Reading a three-helix binder against a YlbF family regulator

The target is a YlbF family regulator from Candidatus Glassbacteria, a largely helical protein. The binder is a minibinder of 81 residues built from three helices. Everything said here about structure and binding comes from computer modelling, not from laboratory measurement.

Target sequence: MDVDSSARELGRLIAQTPEYKYYSQCAKDVDQDEETSRLLQNLKACEQEVMEAQKQGRDISEEMKAAYTRQLQEVQGKSMIKALIASQENYLKLMDKVNQRISEGIRDGAQSRIITNF

Starting design: MSKKDKEQDNFLARVGIRSLRKLMYKMIGKGSIDKEEAEEYMKFAIDTLKDAEESDVDEELLKKLQRAVIQLIQFIFLFVD

In the starting model, helix 1 of the binder supplies most of the interface. Near its beginning, Gln8, Phe11 and Leu12 gather around target Ile60, with Phe11 also reaching Val50, Lys65 and Tyr68. Further along, Val15 meets target Val50, Met51 and Tyr68, while Arg18 and Lys22 both form salt bridges with target Glu47. Beyond them, Met24 touches Leu92, Tyr25 touches Gln88 and makes a hydrogen bond to Tyr23 through its own backbone, and Ile28 touches Tyr91. Helix 2 contributes Phe44, which rests against target Met51. Helix 3 contributes Gln71, Phe75 and Leu78, which lie along target Leu92, Met95 and Asp96. The surface is therefore mixed: greasy patches, aromatic rings and a few acidic residues. This design is the first reference, and each mutant is compared with the reference of its moment.

The first mutant carries Phe44Val, in helix 2, and ranks about level with the starting design, which remains the reference. Phe44 lies against target Met51; the shorter Val44 has no steady contact with the target at all. The likely inference is that this contact adds little to the predicted binding.

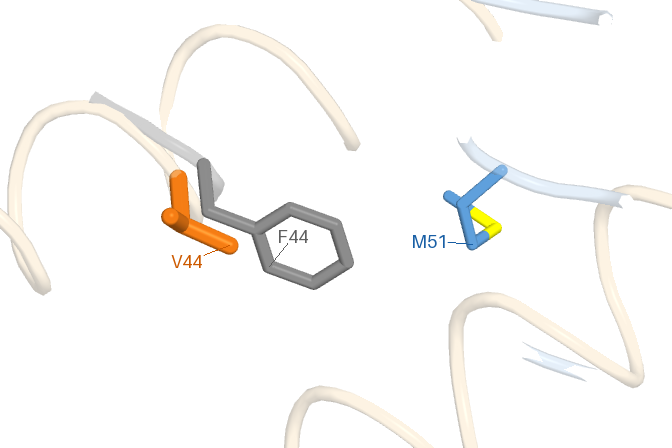
Close-up of Phe44Val beside target Met51, with the old side chain in gray, the new one in orange and the target's residues in blue. Throughout, dashed lines are the polar contacts of just the one model drawn; only those that persist from model to model count as bonds in the text.

Leu78Tyr, in helix 3, leaves the predicted binding essentially unchanged, so the reference stays. Leu78 touches target Met95. Tyr78 keeps that contact and adds a hydrogen bond to target Asn99, while binder Gln8, far away in helix 1, gains one to the backbone of Ile60. Added hydrogen bonds do not guarantee a better ranking, and the contacts do not show why these fail to help.

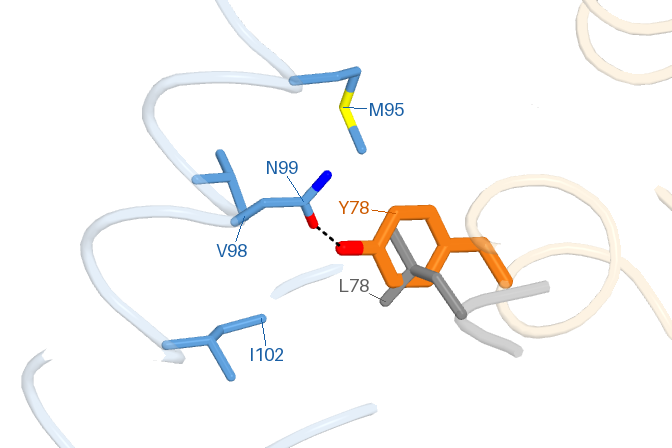
Close-up of Leu78Tyr, with target Met95, Val98, Asn99 and Ile102.

The next mutant, Gln74Tyr, also in helix 3, comes out about even, and the reference is kept. Gln74 has only a slight contact with target Asn99, whereas Tyr74 lies firmly against it. Asn99 is polar and may offer little to an aromatic ring, which would fit the flat result.

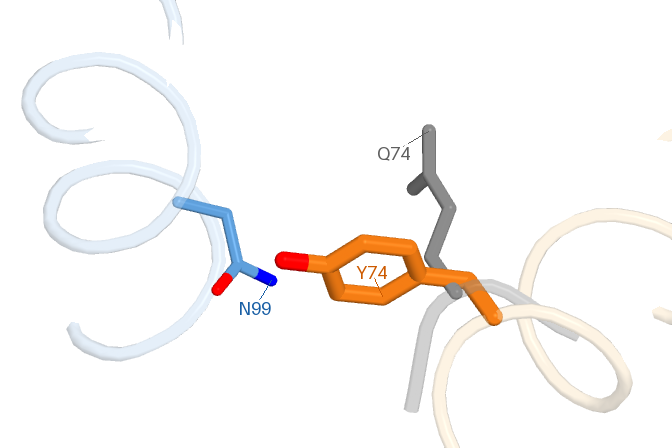
Close-up of Gln74Tyr, with target Asn99.

With Gln71His, in the middle of helix 3, the modelled interface improves by a large margin, and this mutant becomes the new reference. Both side chains do the same work: they touch target Leu92 and hydrogen-bond to target Asp96. Changes appear elsewhere, in helix 1. Gln8 gains a hydrogen bond to the backbone of Ile60, the backbone of Arg21 gains one to Gln88, and Tyr25 trades its contact with Gln88 for one with Ala27. Histidine, with its aromatic ring and polar nitrogens, plausibly suits a spot between a greasy leucine and an acidic aspartate, but the local contacts alone do not account for so large a gain.

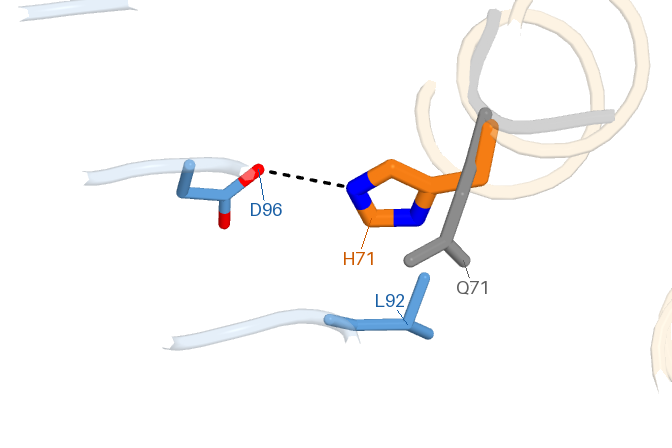
Close-up of Gln71His, with target Leu92 and Asp96, the old binder laid onto the new pose.

Val15Tyr, in helix 1, is predicted to weaken binding, and the reference with His71 stands. In that reference Val15 touches target Tyr68. Tyr15 reaches more of the target, contacting Glu47, Val50 and Tyr68 and hydrogen-bonding to the backbone of Glu47. Yet the whole pose shifts: Phe11 loses Ile60, and the backbone hydrogen bonds of Arg21 to Gln88 and Tyr25 to Tyr23 disappear. A reasonable inference is that tyrosine is too large here, so that local gains are paid for by neighbours.

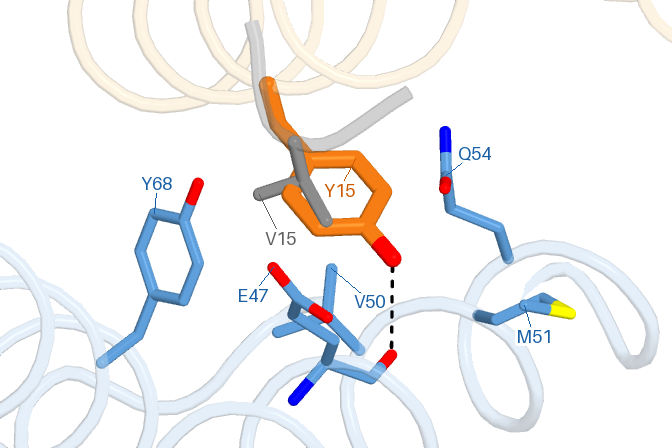
Close-up of Val15Tyr, with target Glu47, Val50, Met51, Gln54 and Tyr68.

Gly29Tyr, near the end of helix 1, ranks far worse, and the reference does not change. Glycine has no side chain and makes only passing contact with target Ser24, Ala27 and Lys28. Tyr29 touches Ala27, Lys28 and Asp31 and hydrogen-bonds to Asp31, while Tyr25 loses its contact with Ala27. The new contacts look favourable on paper, so the likelier problem is bulk in a place that had held almost none.

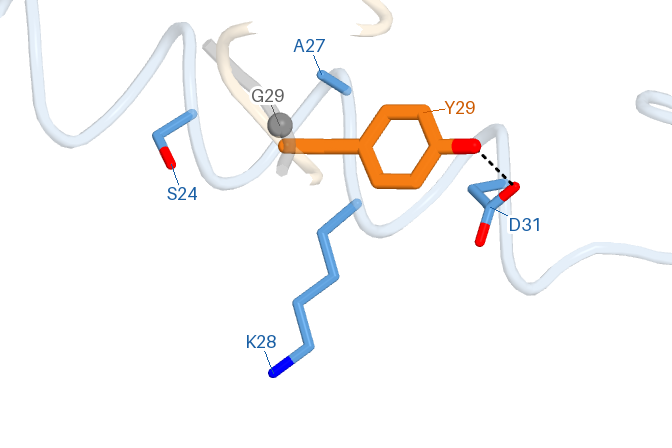
Close-up of Gly29Tyr, with target Ser24, Ala27, Lys28 and Asp31.

For Phe75Ile, in helix 3, the modelled interface deteriorates sharply, and the reference is retained. Phe75 sits among target Tyr23, Tyr91 and Leu92; Ile75 keeps only Leu92. The pose moves as well, and the backbone hydrogen bonds from Arg21 and Tyr25 are lost. Isoleucine is just as greasy but smaller and not aromatic, which suggests that the ring matters beside the two target tyrosines.

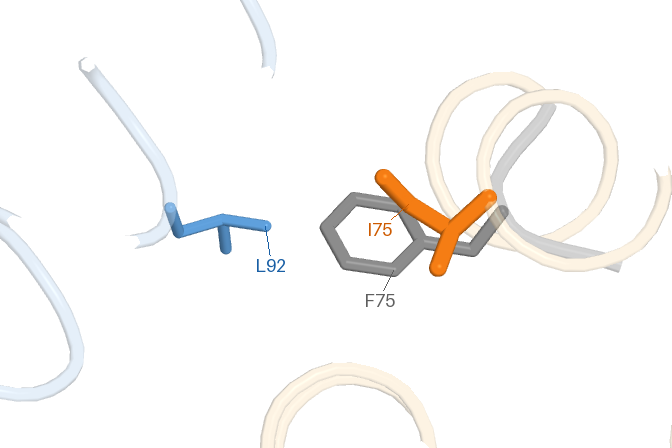
Close-up of Phe75Ile, with target Leu92, the old binder laid onto the new pose.

Arg21His, in helix 1, is predicted to bind about as well as the reference, which stays in place. Arg21 touches target Gln88 and also hydrogen-bonds to it through its backbone. His21 keeps the side-chain contact but not the backbone bond. Since the ranking holds, neither the positive charge of arginine nor that one hydrogen bond seems essential here.

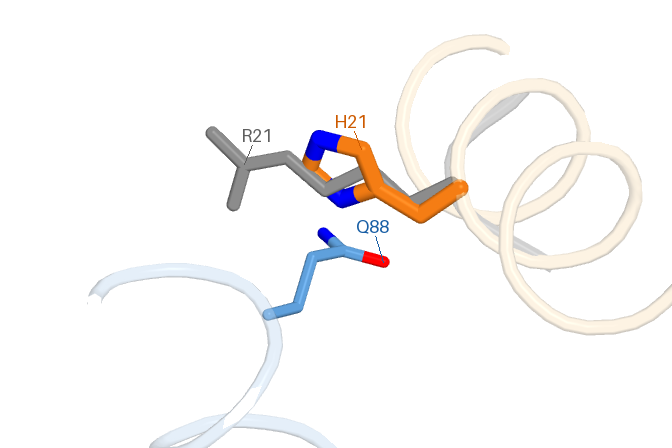
Close-up of Arg21His, with target Gln88.

Phe44Tyr returns to helix 2 and ranks far worse, leaving the reference as it was. Phe44 rests on target Met51, and Tyr44 has only a trace of that contact, although binder Val15 gains one with Val50. Loss of contact is a poor explanation, because Val44 had none and held level, albeit against the starting design. What tyrosine adds is a polar hydroxyl, and that may be the burden beside a greasy methionine.

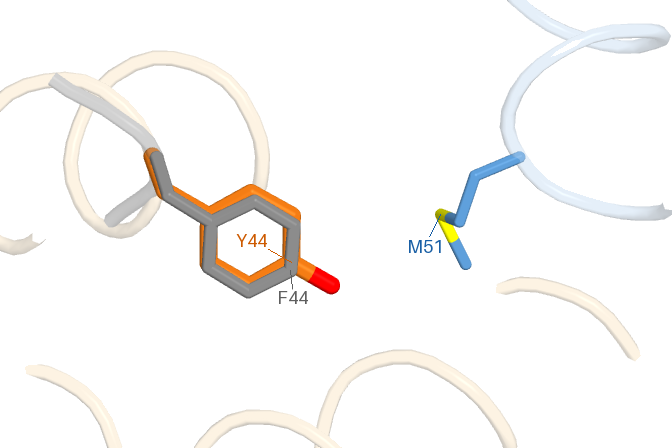
Close-up of Phe44Tyr, with target Met51.

Ser19Thr, in helix 1, ranks worse, and the reference is unchanged. Ser19 hydrogen-bonds to target Glu47; Thr19 hardly meets it. Nearby, Val15 gains Val50 and Arg18 gains Glu47, but the Arg21 backbone hydrogen bond is lost and Tyr25 swaps Tyr23 and Ala27 for Gln88. Threonine has a hydroxyl too, so its extra methyl group is the likely cause, perhaps by crowding the small serine's place.

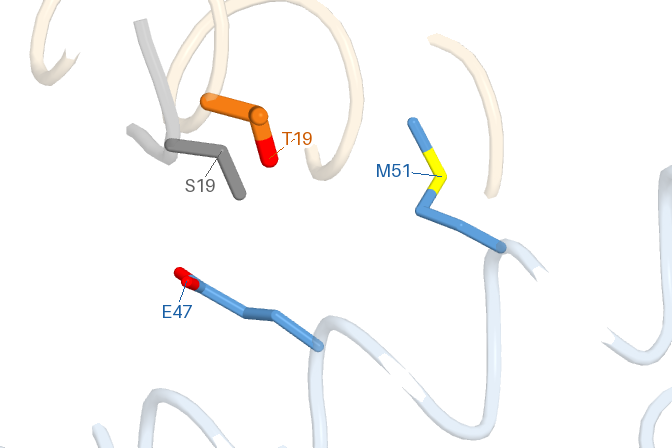
Close-up of Ser19Thr, with target Glu47 and Met51.

Val15His, a second change at this helix 1 position, is predicted to weaken binding greatly, and the reference holds. Like Tyr15, His15 hydrogen-bonds to the backbone of target Glu47 and touches Val50 and Tyr68, where Val15 touches Tyr68 alone. Again the neighbours are disturbed: Arg21 turns to a salt bridge with Glu89 and loses its backbone bond to Gln88, and Tyr25 leaves Tyr23 and Ala27 for Gln88 and Glu89. Both replacements are larger and more polar than valine, which points to a site that prefers something compact and greasy.

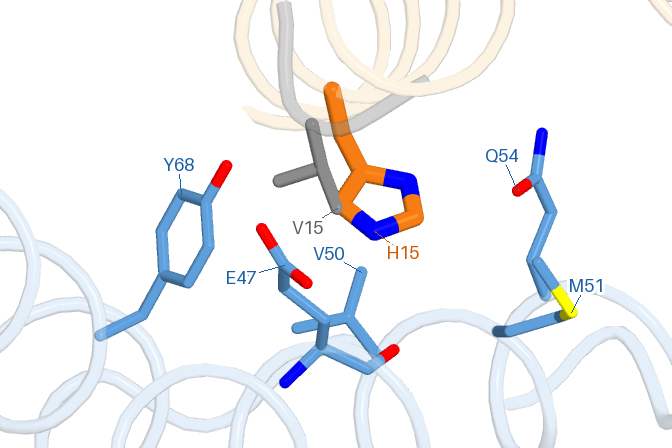
Close-up of Val15His, with target Glu47, Val50, Met51, Gln54 and Tyr68.

Ile28Val, towards the end of helix 1, ranks better than the reference and replaces it. Ile28 touches target Tyr20, Tyr23, Ser24 and Tyr91. Val28 keeps the first three but gives up Tyr91, and Tyr25 loses Ala27. Fewer contacts therefore accompany a better ranking, which the contacts do not explain; a slightly smaller greasy side chain may simply fit more comfortably.

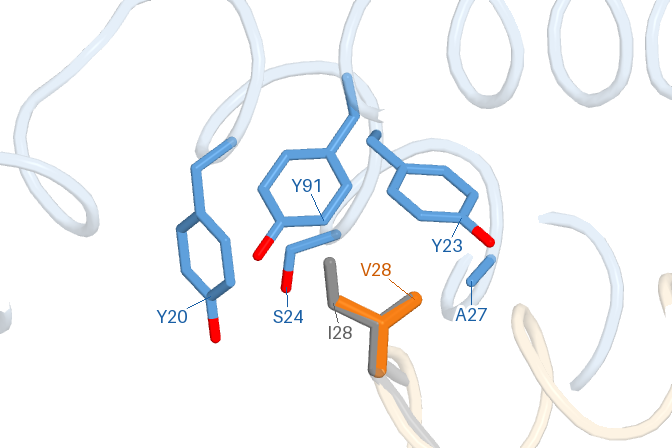
Close-up of Ile28Val, with target Tyr20, Tyr23, Ser24, Ala27 and Tyr91.

Gly29Lys, tested on the reference that now holds His71 and Val28, ranks worse, so that reference remains. Gly29 grazes target Ala27 and Lys28, while Lys29 contacts both, along with Asp31, and forms a salt bridge with Asp31. Even an attraction between opposite charges does not rescue the change. With Tyr29 also unfavourable, a long side chain of either kind appears unwelcome here.

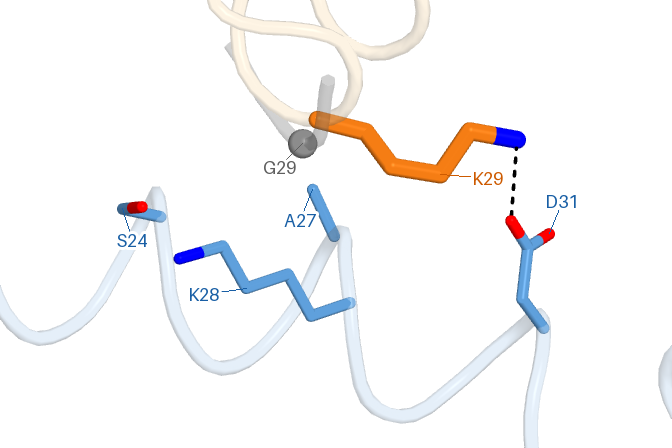
Close-up of Gly29Lys, with target Ser24, Ala27, Lys28 and Asp31.

Gln8Asp, near the start of helix 1, makes no real difference to the ranking, and the reference is kept. Gln8 touches target Ile60 and hydrogen-bonds to its backbone. Asp8 gives this up for a salt bridge with Lys65, but its negative charge also comes close to target Glu62. Attraction and repulsion may roughly cancel.

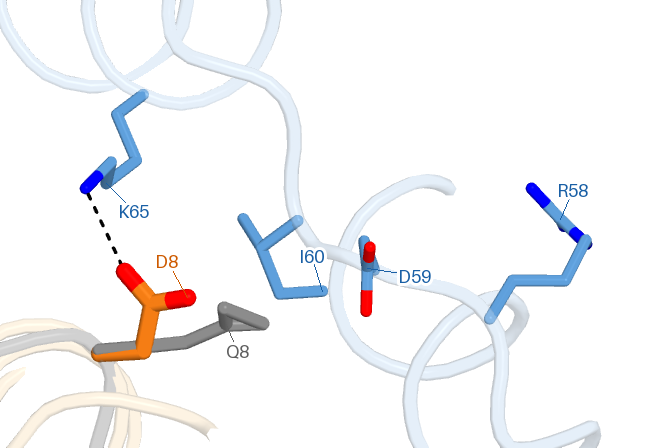
Close-up of Gln8Asp, with target Arg58, Asp59, Ile60 and Lys65.

Leu12Val, one turn further along helix 1, ranks on a par with the reference, which stands. Leu12 touches target Gln54 and Ile60; the shorter Val12 keeps only Gln54, while Gln8 gains a contact with Asp59. The loss of one greasy contact seems tolerable at this edge of the interface.

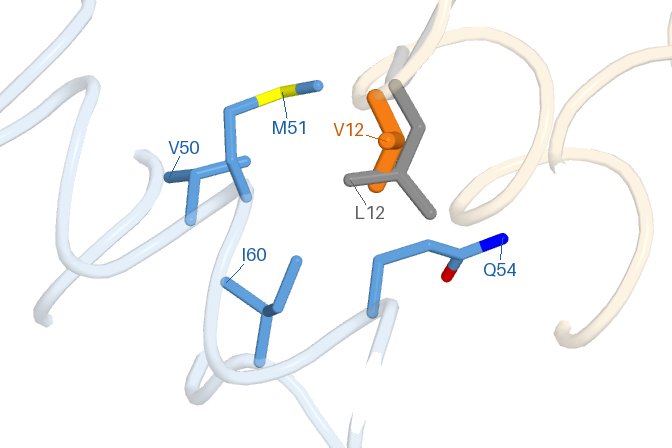
Close-up of Leu12Val, with target Val50, Met51, Gln54 and Ile60.

Gln8Arg leaves the modelled interface neither clearly improved nor clearly worsened, and the reference is again unchanged. The hydrogen bond to the backbone of target Ile60 goes, and Arg8 has only light contact with Asp59 and Ile60. Since Asp8 also held level, this position seems indifferent to the charge it carries.

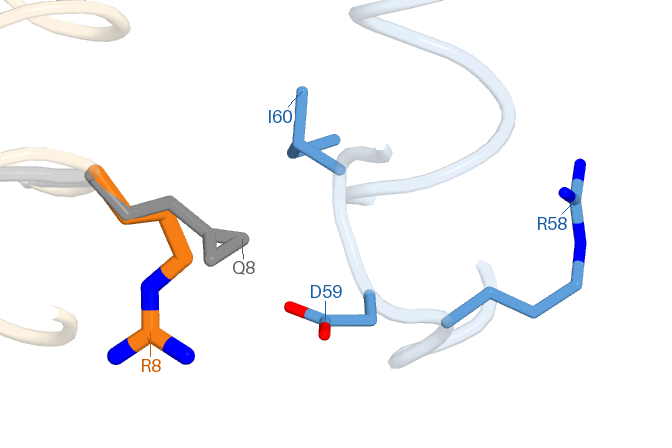
Close-up of Gln8Arg, with target Arg58, Asp59 and Ile60.

The overall best is thus the starting design with Gln71His/Ile28Val, predicted to bind far better than the original.

Final design: MSKKDKEQDNFLARVGIRSLRKLMYKMVGKGSIDKEEAEEYMKFAIDTLKDAEESDVDEELLKKLQRAVIHLIQFIFLFVD

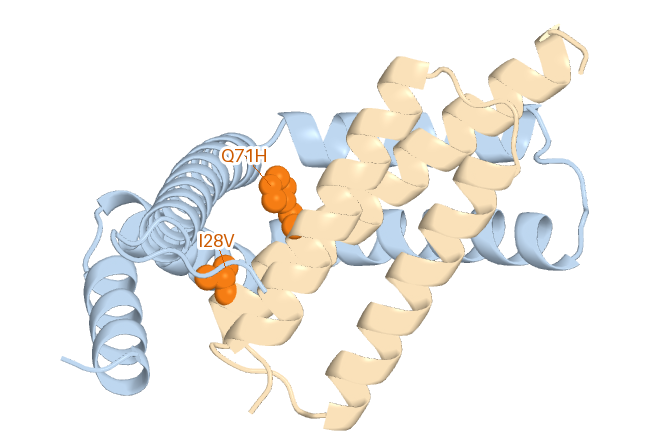
The whole final complex, target in pale blue and binder in pale orange, with the changed side chains His71 and Val28 as orange spheres.

What the predictions favor is a snug, mostly greasy helix 1 supported by an aromatic helix 3. At position 75 they favor phenylalanine, among target Tyr23, Tyr91 and Leu92; isoleucine is a poor substitute. At position 71 they favor histidine, which meets both Leu92 and Asp96, although glutamine makes the same contacts and the reason for the gain stays open. Position 15 asks for a compact, greasy residue such as valine, and position 28 prefers valine to isoleucine. Position 19 favors serine, hydrogen-bonded to target Glu47, over threonine. Position 29 is best left as glycine, since both tyrosine and lysine cost predicted binding despite their new contacts. Position 44 accepts phenylalanine or valine, but tyrosine is best avoided. Positions 8, 12, 21, 74 and 78 tolerate the changes tried, so they offer freedom rather than obvious gains. The broader caution is to avoid judging a mutation by the contacts it adds: on this target, bulky or polar side chains often gain a local partner while the predicted interface as a whole gets worse.